# Substitutions in a minibinder against the ferric uptake regulation protein

The target is the ferric uptake regulation protein from an unclassified gammaproteobacterium, a member of a family of metal-sensing transcriptional regulators.

Target sequence: MTENDAALKEAGLKVTHPRVRILELFQSDPKTHYNAEEVHNYLIKNNESIGLATIYRVLTQLETAGLLQKNNFDDSTSTYEIKKQHHDHLICTECGKIIEFIDEDLEVMQEKISKKHNFKLTSHVMTLFGTCSDSKCVNRKKS

Starting minibinder, 68 residues: GPPPSEANMTEDEFEEVLDELLERHFQRLRRMRAAGEITHAERDEMMEALAKEAVLAARRFLYRRLVQ

In silico complex, binder last:
């Protein structure tokens, strides 16, 4: 069947229409971050009648099963993304653009710090906030 | 595919009931936000917490059937 059907089954989840459609949304652009309302709006635009409550439950099921990762970059609404190899985030505070990155030198430095303090590093979360310095920040609307 | 569910309420049917209950709670939270009783962030956090409880209830439902 599809790759998403297989992923659901391997995660121990029955293949259902809401689960498939939501997972497909995230798979279509693996760098995309959506909150639940954005998922709902996208599905409405694509003629899907999946309710907001169902979306919240399915997002939670997919995250708990390890298919999505939930992020809280500040005290605002959680966003979700395809769970993949670890990566960090850079966020433009003007236009909201999110850049995903992995920097191997940074990973090595984090390991060195952990070892210096007698820690076995198991995970980290890093989010950098800034503004796009490039004029190509086309969605930026400054007063 | 797997054989059809035969006994009582299926997992899918149970989740539909959970979603109906969850939607009623979501409507209450939206009214609280509109009344200024909670912030937008608090509303979203509560909606996420309710969704997590629904997921756990669905898992407990499945486990109870496996035990019986």
């Amino acid at each position: 069947m599809t790759e998403n059907d297989a992923a659901l089954k391997e995660a121990g989840l029955k293949v259902t229409h809401p689960r498939v459609r939501i997972l497909e949304l995230f798979q279509s652009d693996p760098k995309t971050h959506y909150n639940a309302e954005e998922v709902h709006n996208y599905l409405i635009k694509n003629n899907e009648s999946i309710g907001l409550a169902t979306i919240y439950r399915v997002l939670t099921q997919l995250e708990t099963a390890g298919l999505l990762q939930k992020n809280n970059f500040d005290d605002s609404t959680s966003t979700y993304e395809i769970k993949k190899q670890h990566h960090d985030h850079l966020i433009c505070t003007e236009c909201g653009k999110i850049i995903e990155f992995i920097d191997e030198d940074l990973e090595v430095m984090q390991e060195k710090i952990s070892k210096k303090h007698n820690f076995k590093l198991t995970s980290h979360v890093m989010t950098l906030f800034g503004t796009c310095s490039d004029s190509k920040c086309v969605n930026r609307k400054k007063s | 595919g797997p054989p059809p569910s035969e006994a009582n309420m299926t997992e899918d049917e149970f989740e539909e009931v959970l979603d109906e209950l969850l939607e009623r709670h979501f409507q209450r939270l939206r009214r609280m936000r509109a009344a200024g009783e909670i912030t937008h962030a608090e509303r979203d956090e509560m909606m996420e917490a309710l969704a997590k409880e629904a997921v756990l209830a669905a898992r407990r439902f499945l486990y109870r059937r496996l035990v019986q």

The site centres on a target helix that presents Leu52, Ala53, Thr54, Tyr56, Arg57, Thr60 and Gln61. The target's Lys14 and Arg19 join Arg57 in a basic patch, while its Glu37, Lys70 and a loop containing Ser76, Thr77 and Ser78 offer further polar groups. The binder lays two helices across this surface.

All structures and binding effects here are computed, so however plausible they seem, they remain unmeasured predictions. Each candidate is made from the best design so far, the template, and compared with it.

## E11H

If E11H is made, the binder is predicted to bind far worse. Glu11, on the binder's first helix, forms a salt bridge with target Arg19, whereas His11 finds no lasting partner. Histidine is mostly uncharged at neutral pH, so the lost charge pair is the likely cause.

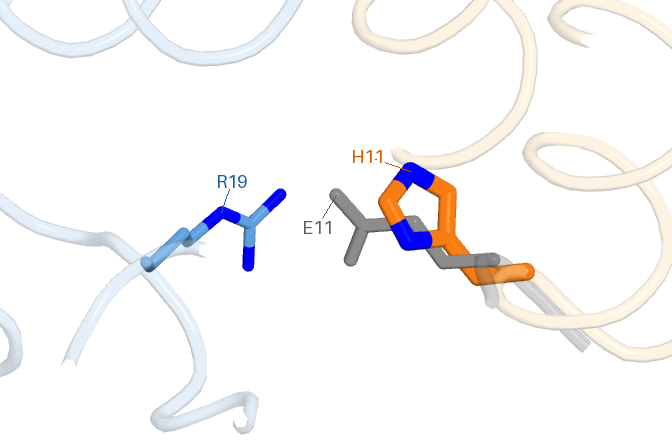
E11H beside target Arg19, with the old side chain in gray, the new one in orange and target residues in blue. Here and below, any dashes link polar atoms that lie close in one sampled model; some don't hold up in repeat predictions, and the text doesn't count them.

## E48W and V55S

With E48W and V55S, predicted affinity drops sharply. On the template's second helix, Glu48 lies against target Tyr56, pairs with Lys70 and hydrogen-bonds to Ser78, while binder Val55 rests on target Arg57, Thr60 and Gln61. The candidate cannot be placed reliably on the target. Tryptophan may be too bulky, or serine may give up useful nonpolar packing, but the two effects cannot be separated.

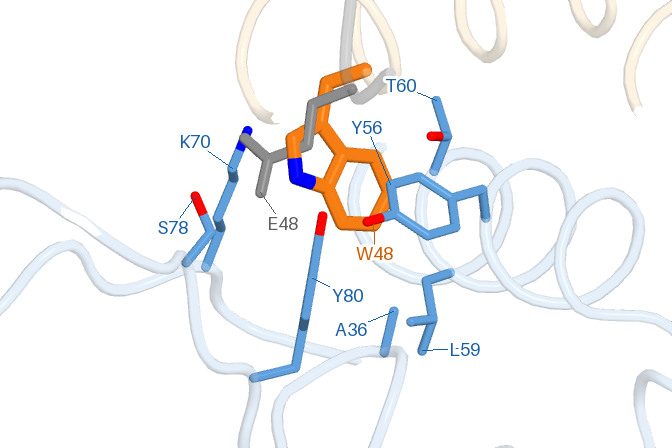
E48W among target residues including Tyr56, Lys70, Ser78 and Tyr80.

## D19Y

For binding to the target, D19Y is predicted to be very harmful. Asp19, on the binder's first helix, fits against target Thr54 and Arg57, hydrogen-bonding to the former and forming a salt bridge with the latter. With tyrosine, no convincing complex emerges. A large neutral ring probably cannot replace a compact carboxylate that serves both partners.

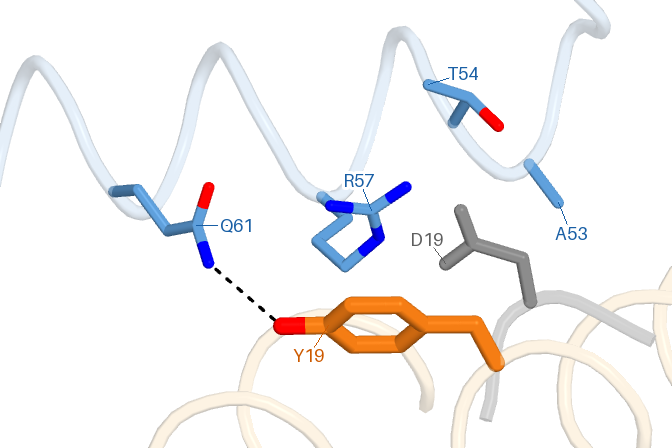
D19Y with target Ala53, Thr54, Arg57 and Gln61.

## D19G, L22M and A51S

If D19G, L22M and A51S are made together, binding is expected to be much weaker. Binder Gly19 loses the hydrogen bond and salt bridge and only grazes target Arg57. Binder Leu22 sits against target Ala53, which Met22 here scarcely reaches, and on the second helix the change from Ala51 to serine trades target Tyr56 for Thr60.

Contacts shift elsewhere too: target Tyr56 gains binder Asp44 but loses binder Phe26. Removal of the Asp19 carboxylate is a reasonable suspect, though it is not isolated. The starting design remains the template.

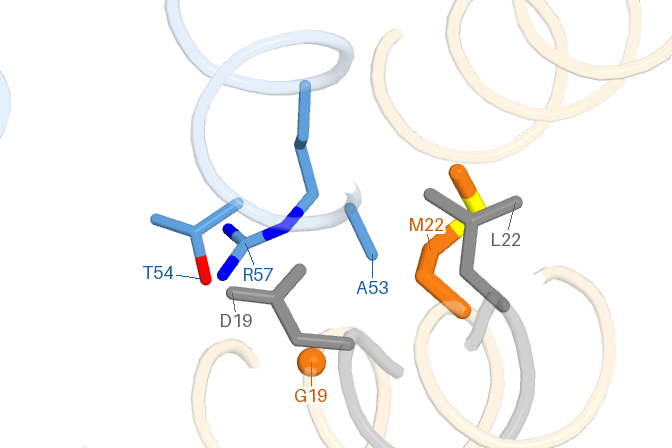
D19G and L22M opposite target Ala53, Thr54 and Arg57.

## L22M

With L22M alone, predicted affinity goes up. The methionine, on the binder's first helix, covers target Ala53 as leucine does. The differences lie elsewhere: binder Asp44 exchanges its hydrogen bond to target Thr77 for bonds to Tyr56 and the Ser78 backbone, while binder Asp12 and Val55 stop packing against target Lys14 and Arg57, respectively.

A flexible, unbranched side chain may let the helices settle differently, although the local contact does not explain the gain. This candidate becomes the template.

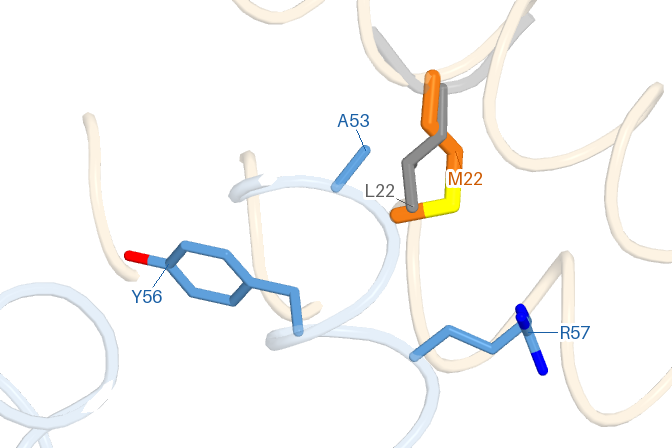
L22M near target Ala53, Tyr56 and Arg57.

## E15D, M22L and R24E

The combination of E15D, M22L and R24E is very damaging to predicted binding. Glu15, on the binder's first helix, forms salt bridges with target Arg19 and Arg57 and a hydrogen bond with Gln61. Asp15 keeps the charge but, one methylene shorter, only brushes the arginines.

Binder Leu22 contacts target Ala53 and Arg57, and binder position 24 has no stable partner either way. Lost reach at position 15 is a plausible cause, but undoing the favorable methionine may contribute as well.

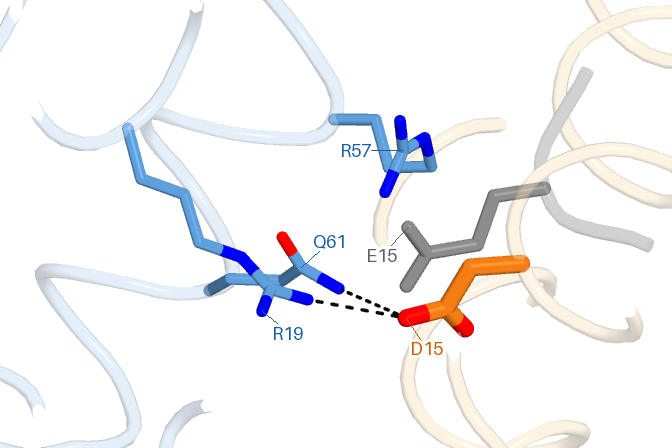
E15D facing target Arg19, Arg57 and Gln61.

## D44V and M47R

If D44V and M47R are made, the binder is predicted to bind better. Both lie on its second helix. Met47 leans on target Leu52 and Tyr56; Arg47 keeps the Tyr56 contact and adds a salt bridge to target Glu37. Arginine seems suited to this spot, with an aliphatic stem for the ring and a charged tip for the acid.

Binder Val44, meanwhile, gives up the aspartate's hydrogen bonds and only skims target Tyr56. Both substitutions pass into the template.

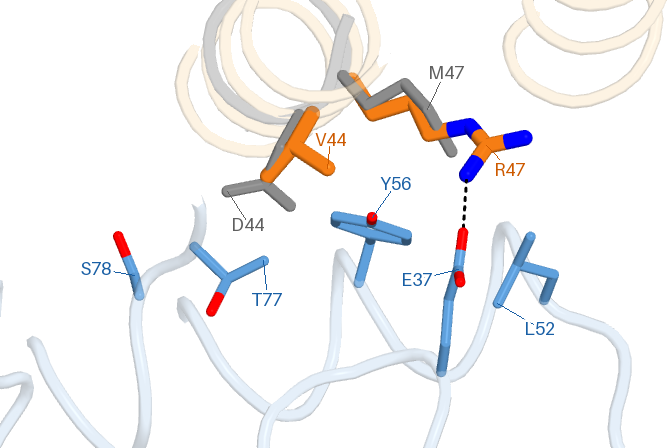
M47R and D44V with target Glu37, Leu52, Tyr56, Thr77 and Ser78.

## V44D

With V44D, predicted affinity stays about level. In place of valine's glancing contact with target Tyr56, the restored Asp44 hydrogen-bonds to target Thr77 but sits near the like charge of target Glu37, and these effects may cancel. Since either residue serves, M47R appears responsible for the preceding gain. The template keeps Val44.

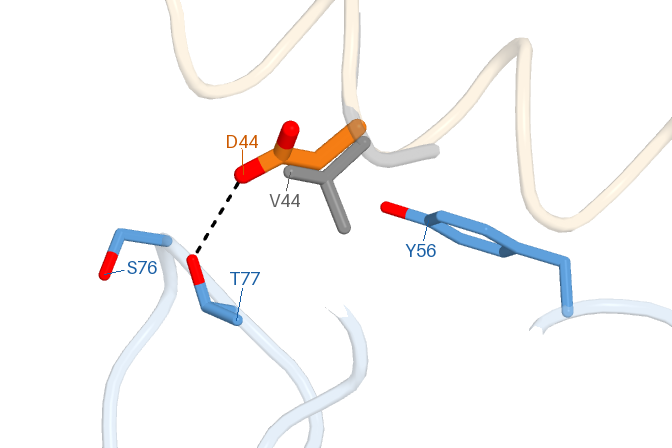
V44D beside target Tyr56, Ser76 and Thr77.

## V44D, E48I and L56R

For binding to the target, V44D, E48I and L56R together are predicted to be beneficial. Binder Asp44 now hydrogen-bonds to target Tyr56 and the Ser78 backbone and lies against Thr77. Binder Ile48 stays on target Tyr56 while giving up the glutamate's links to Lys70 and Ser78. Position 56 of the binder makes no persistent contact as leucine or arginine.

A nonpolar neighbor may suit the tyrosine ring better than a carboxylate does, but an indirect effect of L56R, or a larger role for Asp44 in this setting, is also possible. All three are carried forward.

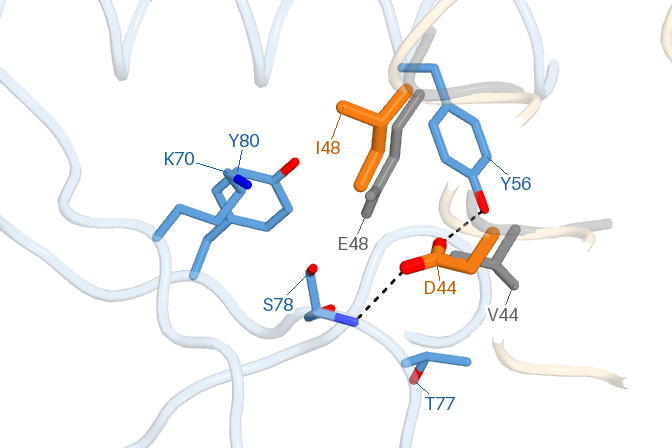
E48I and V44D with target Tyr56, Lys70, Thr77, Ser78 and Tyr80.

## D12E, E45D and M46R

If D12E, E45D and M46R are made, the binder is expected to bind about equally well. Its Glu12 preserves the aspartate's salt bridge to target Lys14 and adds contact with Thr16. Either acid at binder position 45 only just reaches target Asn72, and binder position 46 has no steady contact before or after. The main interactions are conserved, which probably explains the tie, and the template is unchanged.

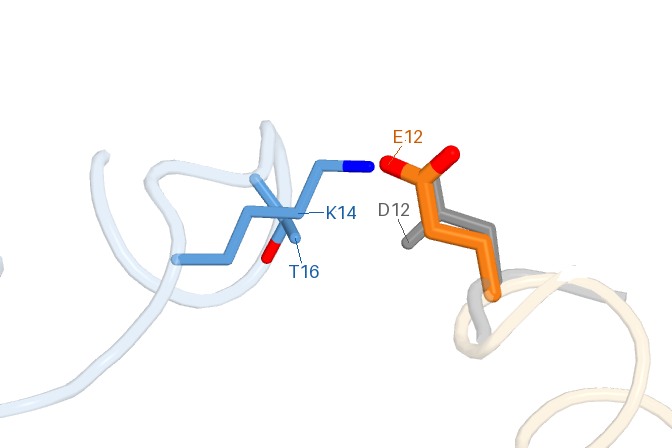
D12E next to target Lys14 and Thr16.

## E11F and A51G

With E11F and A51G, predicted affinity falls steeply. Phenylalanine removes the binder's charge opposite target Arg19, and glycine removes the methyl group that meets target Tyr56 and may also loosen the second helix. No dependable binding arrangement is found. The result agrees with E11H, though either substitution could be responsible.

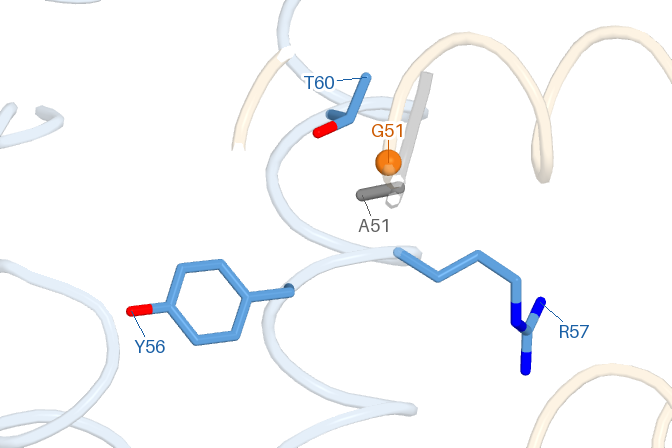
A51G near target Tyr56, Arg57 and Thr60.

## D19Q

D19Q is strongly detrimental to predicted binding. The template's Asp19 nestles among target Ala53, Thr54 and Arg57 with its hydrogen bond and salt bridge intact, whereas the candidate has no well-defined position on the target. Glutamine can still hydrogen-bond, but it is longer and neutral, which suggests that polarity alone is insufficient here.

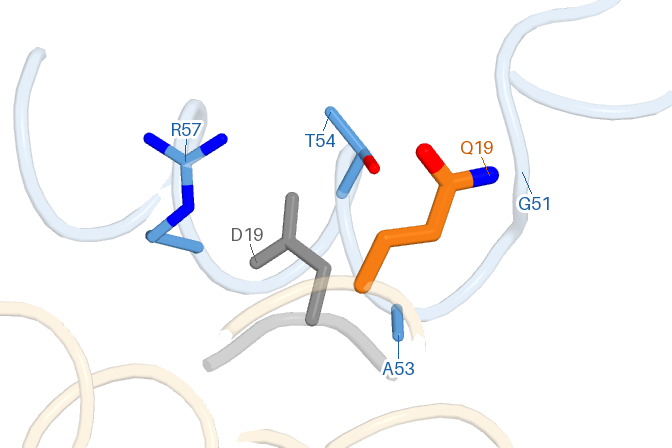
D19Q laid onto the template's pose, with target Gly51, Ala53, Thr54 and Arg57.

## E15Q, A41Y and D44A

If E15Q, A41Y and D44A are made, the binder is predicted to bind far less well. Its Gln15 lacks the charge for target Arg19 and Arg57, its Tyr41 puts a large ring where alanine meets target Ser76, and its Ala44 cannot make the aspartate's hydrogen bonds. The modelled complex is too uncertain to show new contacts. Valine's acceptability at position 44 in an earlier template points tentatively toward the other two substitutions.

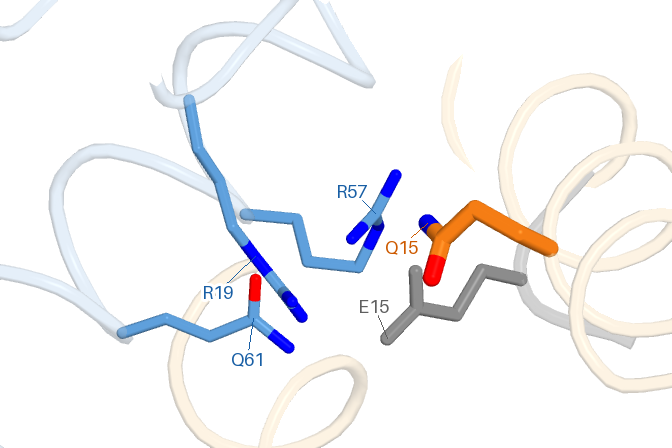
E15Q laid onto the template's pose, with target Arg19, Arg57 and Gln61.

## D19A and A51M

With D19A and A51M, computed affinity is far lower. Alanine strips away the binder's carboxylate at target Thr54 and Arg57, and methionine may crowd target Tyr56 where the small Ala51 fits. The binder again lacks a trustworthy placement. Given the other substitutions of Asp19, D19A could be sufficient, so little can be concluded about A51M.

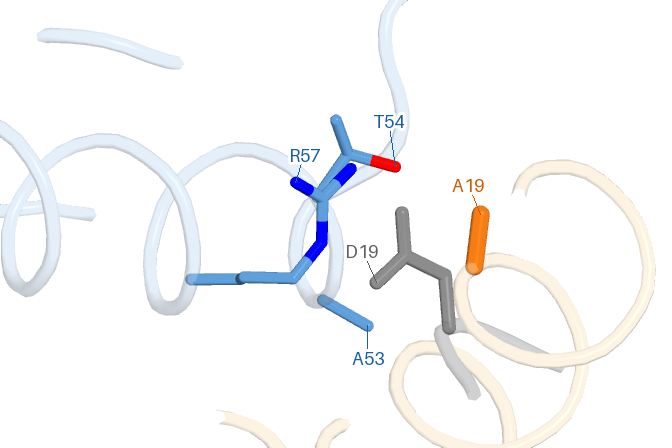
D19A laid onto the template's pose, with target Ala53, Thr54 and Arg57.

## F26M

For binding to the target, F26M is predicted to be very costly. Phe26, on the binder's first helix, covers the nonpolar patch formed by target Leu52, Ala53 and Tyr56. Methionine is also hydrophobic, yet yields no clear binding mode. The broad, rigid ring probably fills this patch in a way a flexible chain cannot.

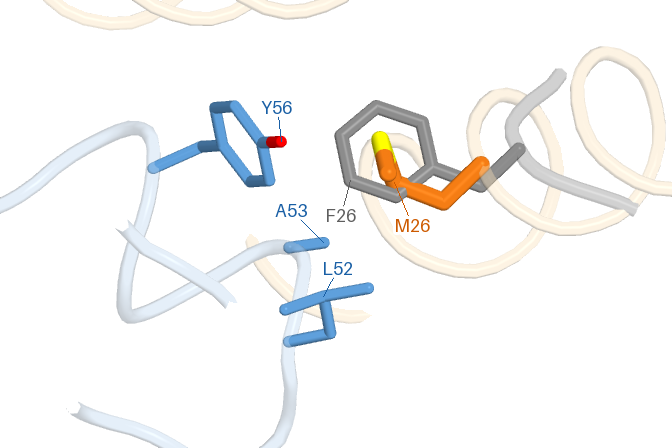
F26M laid onto the template's pose, with target Leu52, Ala53 and Tyr56.

## E11G, F26I and A54V

If E11G, F26I and A54V are made, much weaker binding is expected. The binder loses both its acid for target Arg19 and its ring over target Leu52, Ala53 and Tyr56, and gains bulk where its Ala54 lightly meets target Arg57. New contacts cannot be assigned with confidence. The first two positions are sensitive to single substitutions, so both may contribute, while the effect of A54V is unknown.

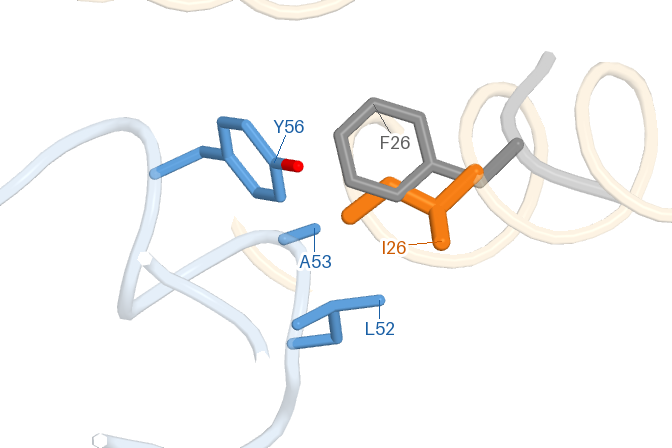
F26I laid onto the template's pose, with target Leu52, Ala53 and Tyr56.

## The final design: L22M, M47R, E48I and L56R

The best design is the candidate made with V44D, E48I and L56R. It differs from the start by L22M, M47R, E48I and L56R, position 44 having returned to aspartate, and it is predicted to bind far better, in a confidently modelled complex.

Final sequence: GPPPSEANMTEDEFEEVLDELMERHFQRLRRMRAAGEITHAERDEMRIALAKEAVRAARRFLYRRLVQ

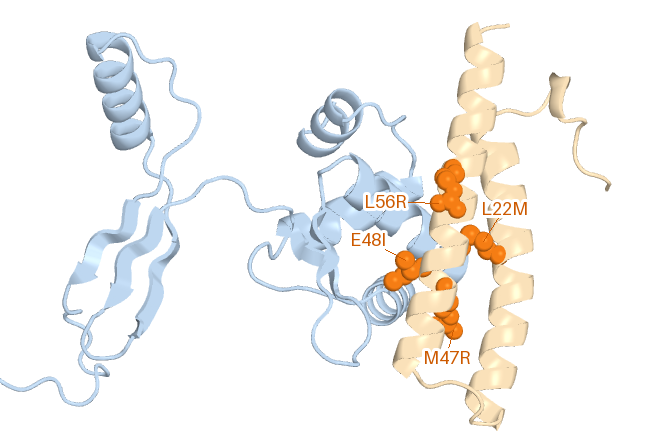
The final complex, with the target in pale blue, the binder in pale orange and side chains that differ from the start as orange spheres.

## What this target wants from a binder

On the binder's first helix, the predictions favor a row of acids facing the target's basic patch: Glu11 for Arg19, Glu15 for Arg19 and Arg57, and Asp19 for Arg57 and neighboring Thr54. Either acid at position 12 appears to satisfy target Lys14. Further along, they favor binder Met22 over target Ala53, and the aromatic Phe26 over target Leu52, Ala53 and Tyr56.

On the second helix, they favor surrounding target Tyr56 with binder Arg47, Ile48 and the small Ala51, with Arg47 joining binder Arg43 in pairing with target Glu37. Binder Val55 supplies nonpolar packing against target Thr60 and Gln61, and position 44 can accept aspartate or valine. The preferences at binder positions 48, 51 and 55, like that at 15, rest on combined substitutions and are less certain.

The predictions argue most clearly against replacing the binder's Glu11 or Asp19 with neutral residues, or exchanging its Phe26 for a nonaromatic side chain. More tentatively, they discourage shortening or neutralizing Glu15, changing Ala51, and combining a bulky ring at position 48 with a small polar residue at 55.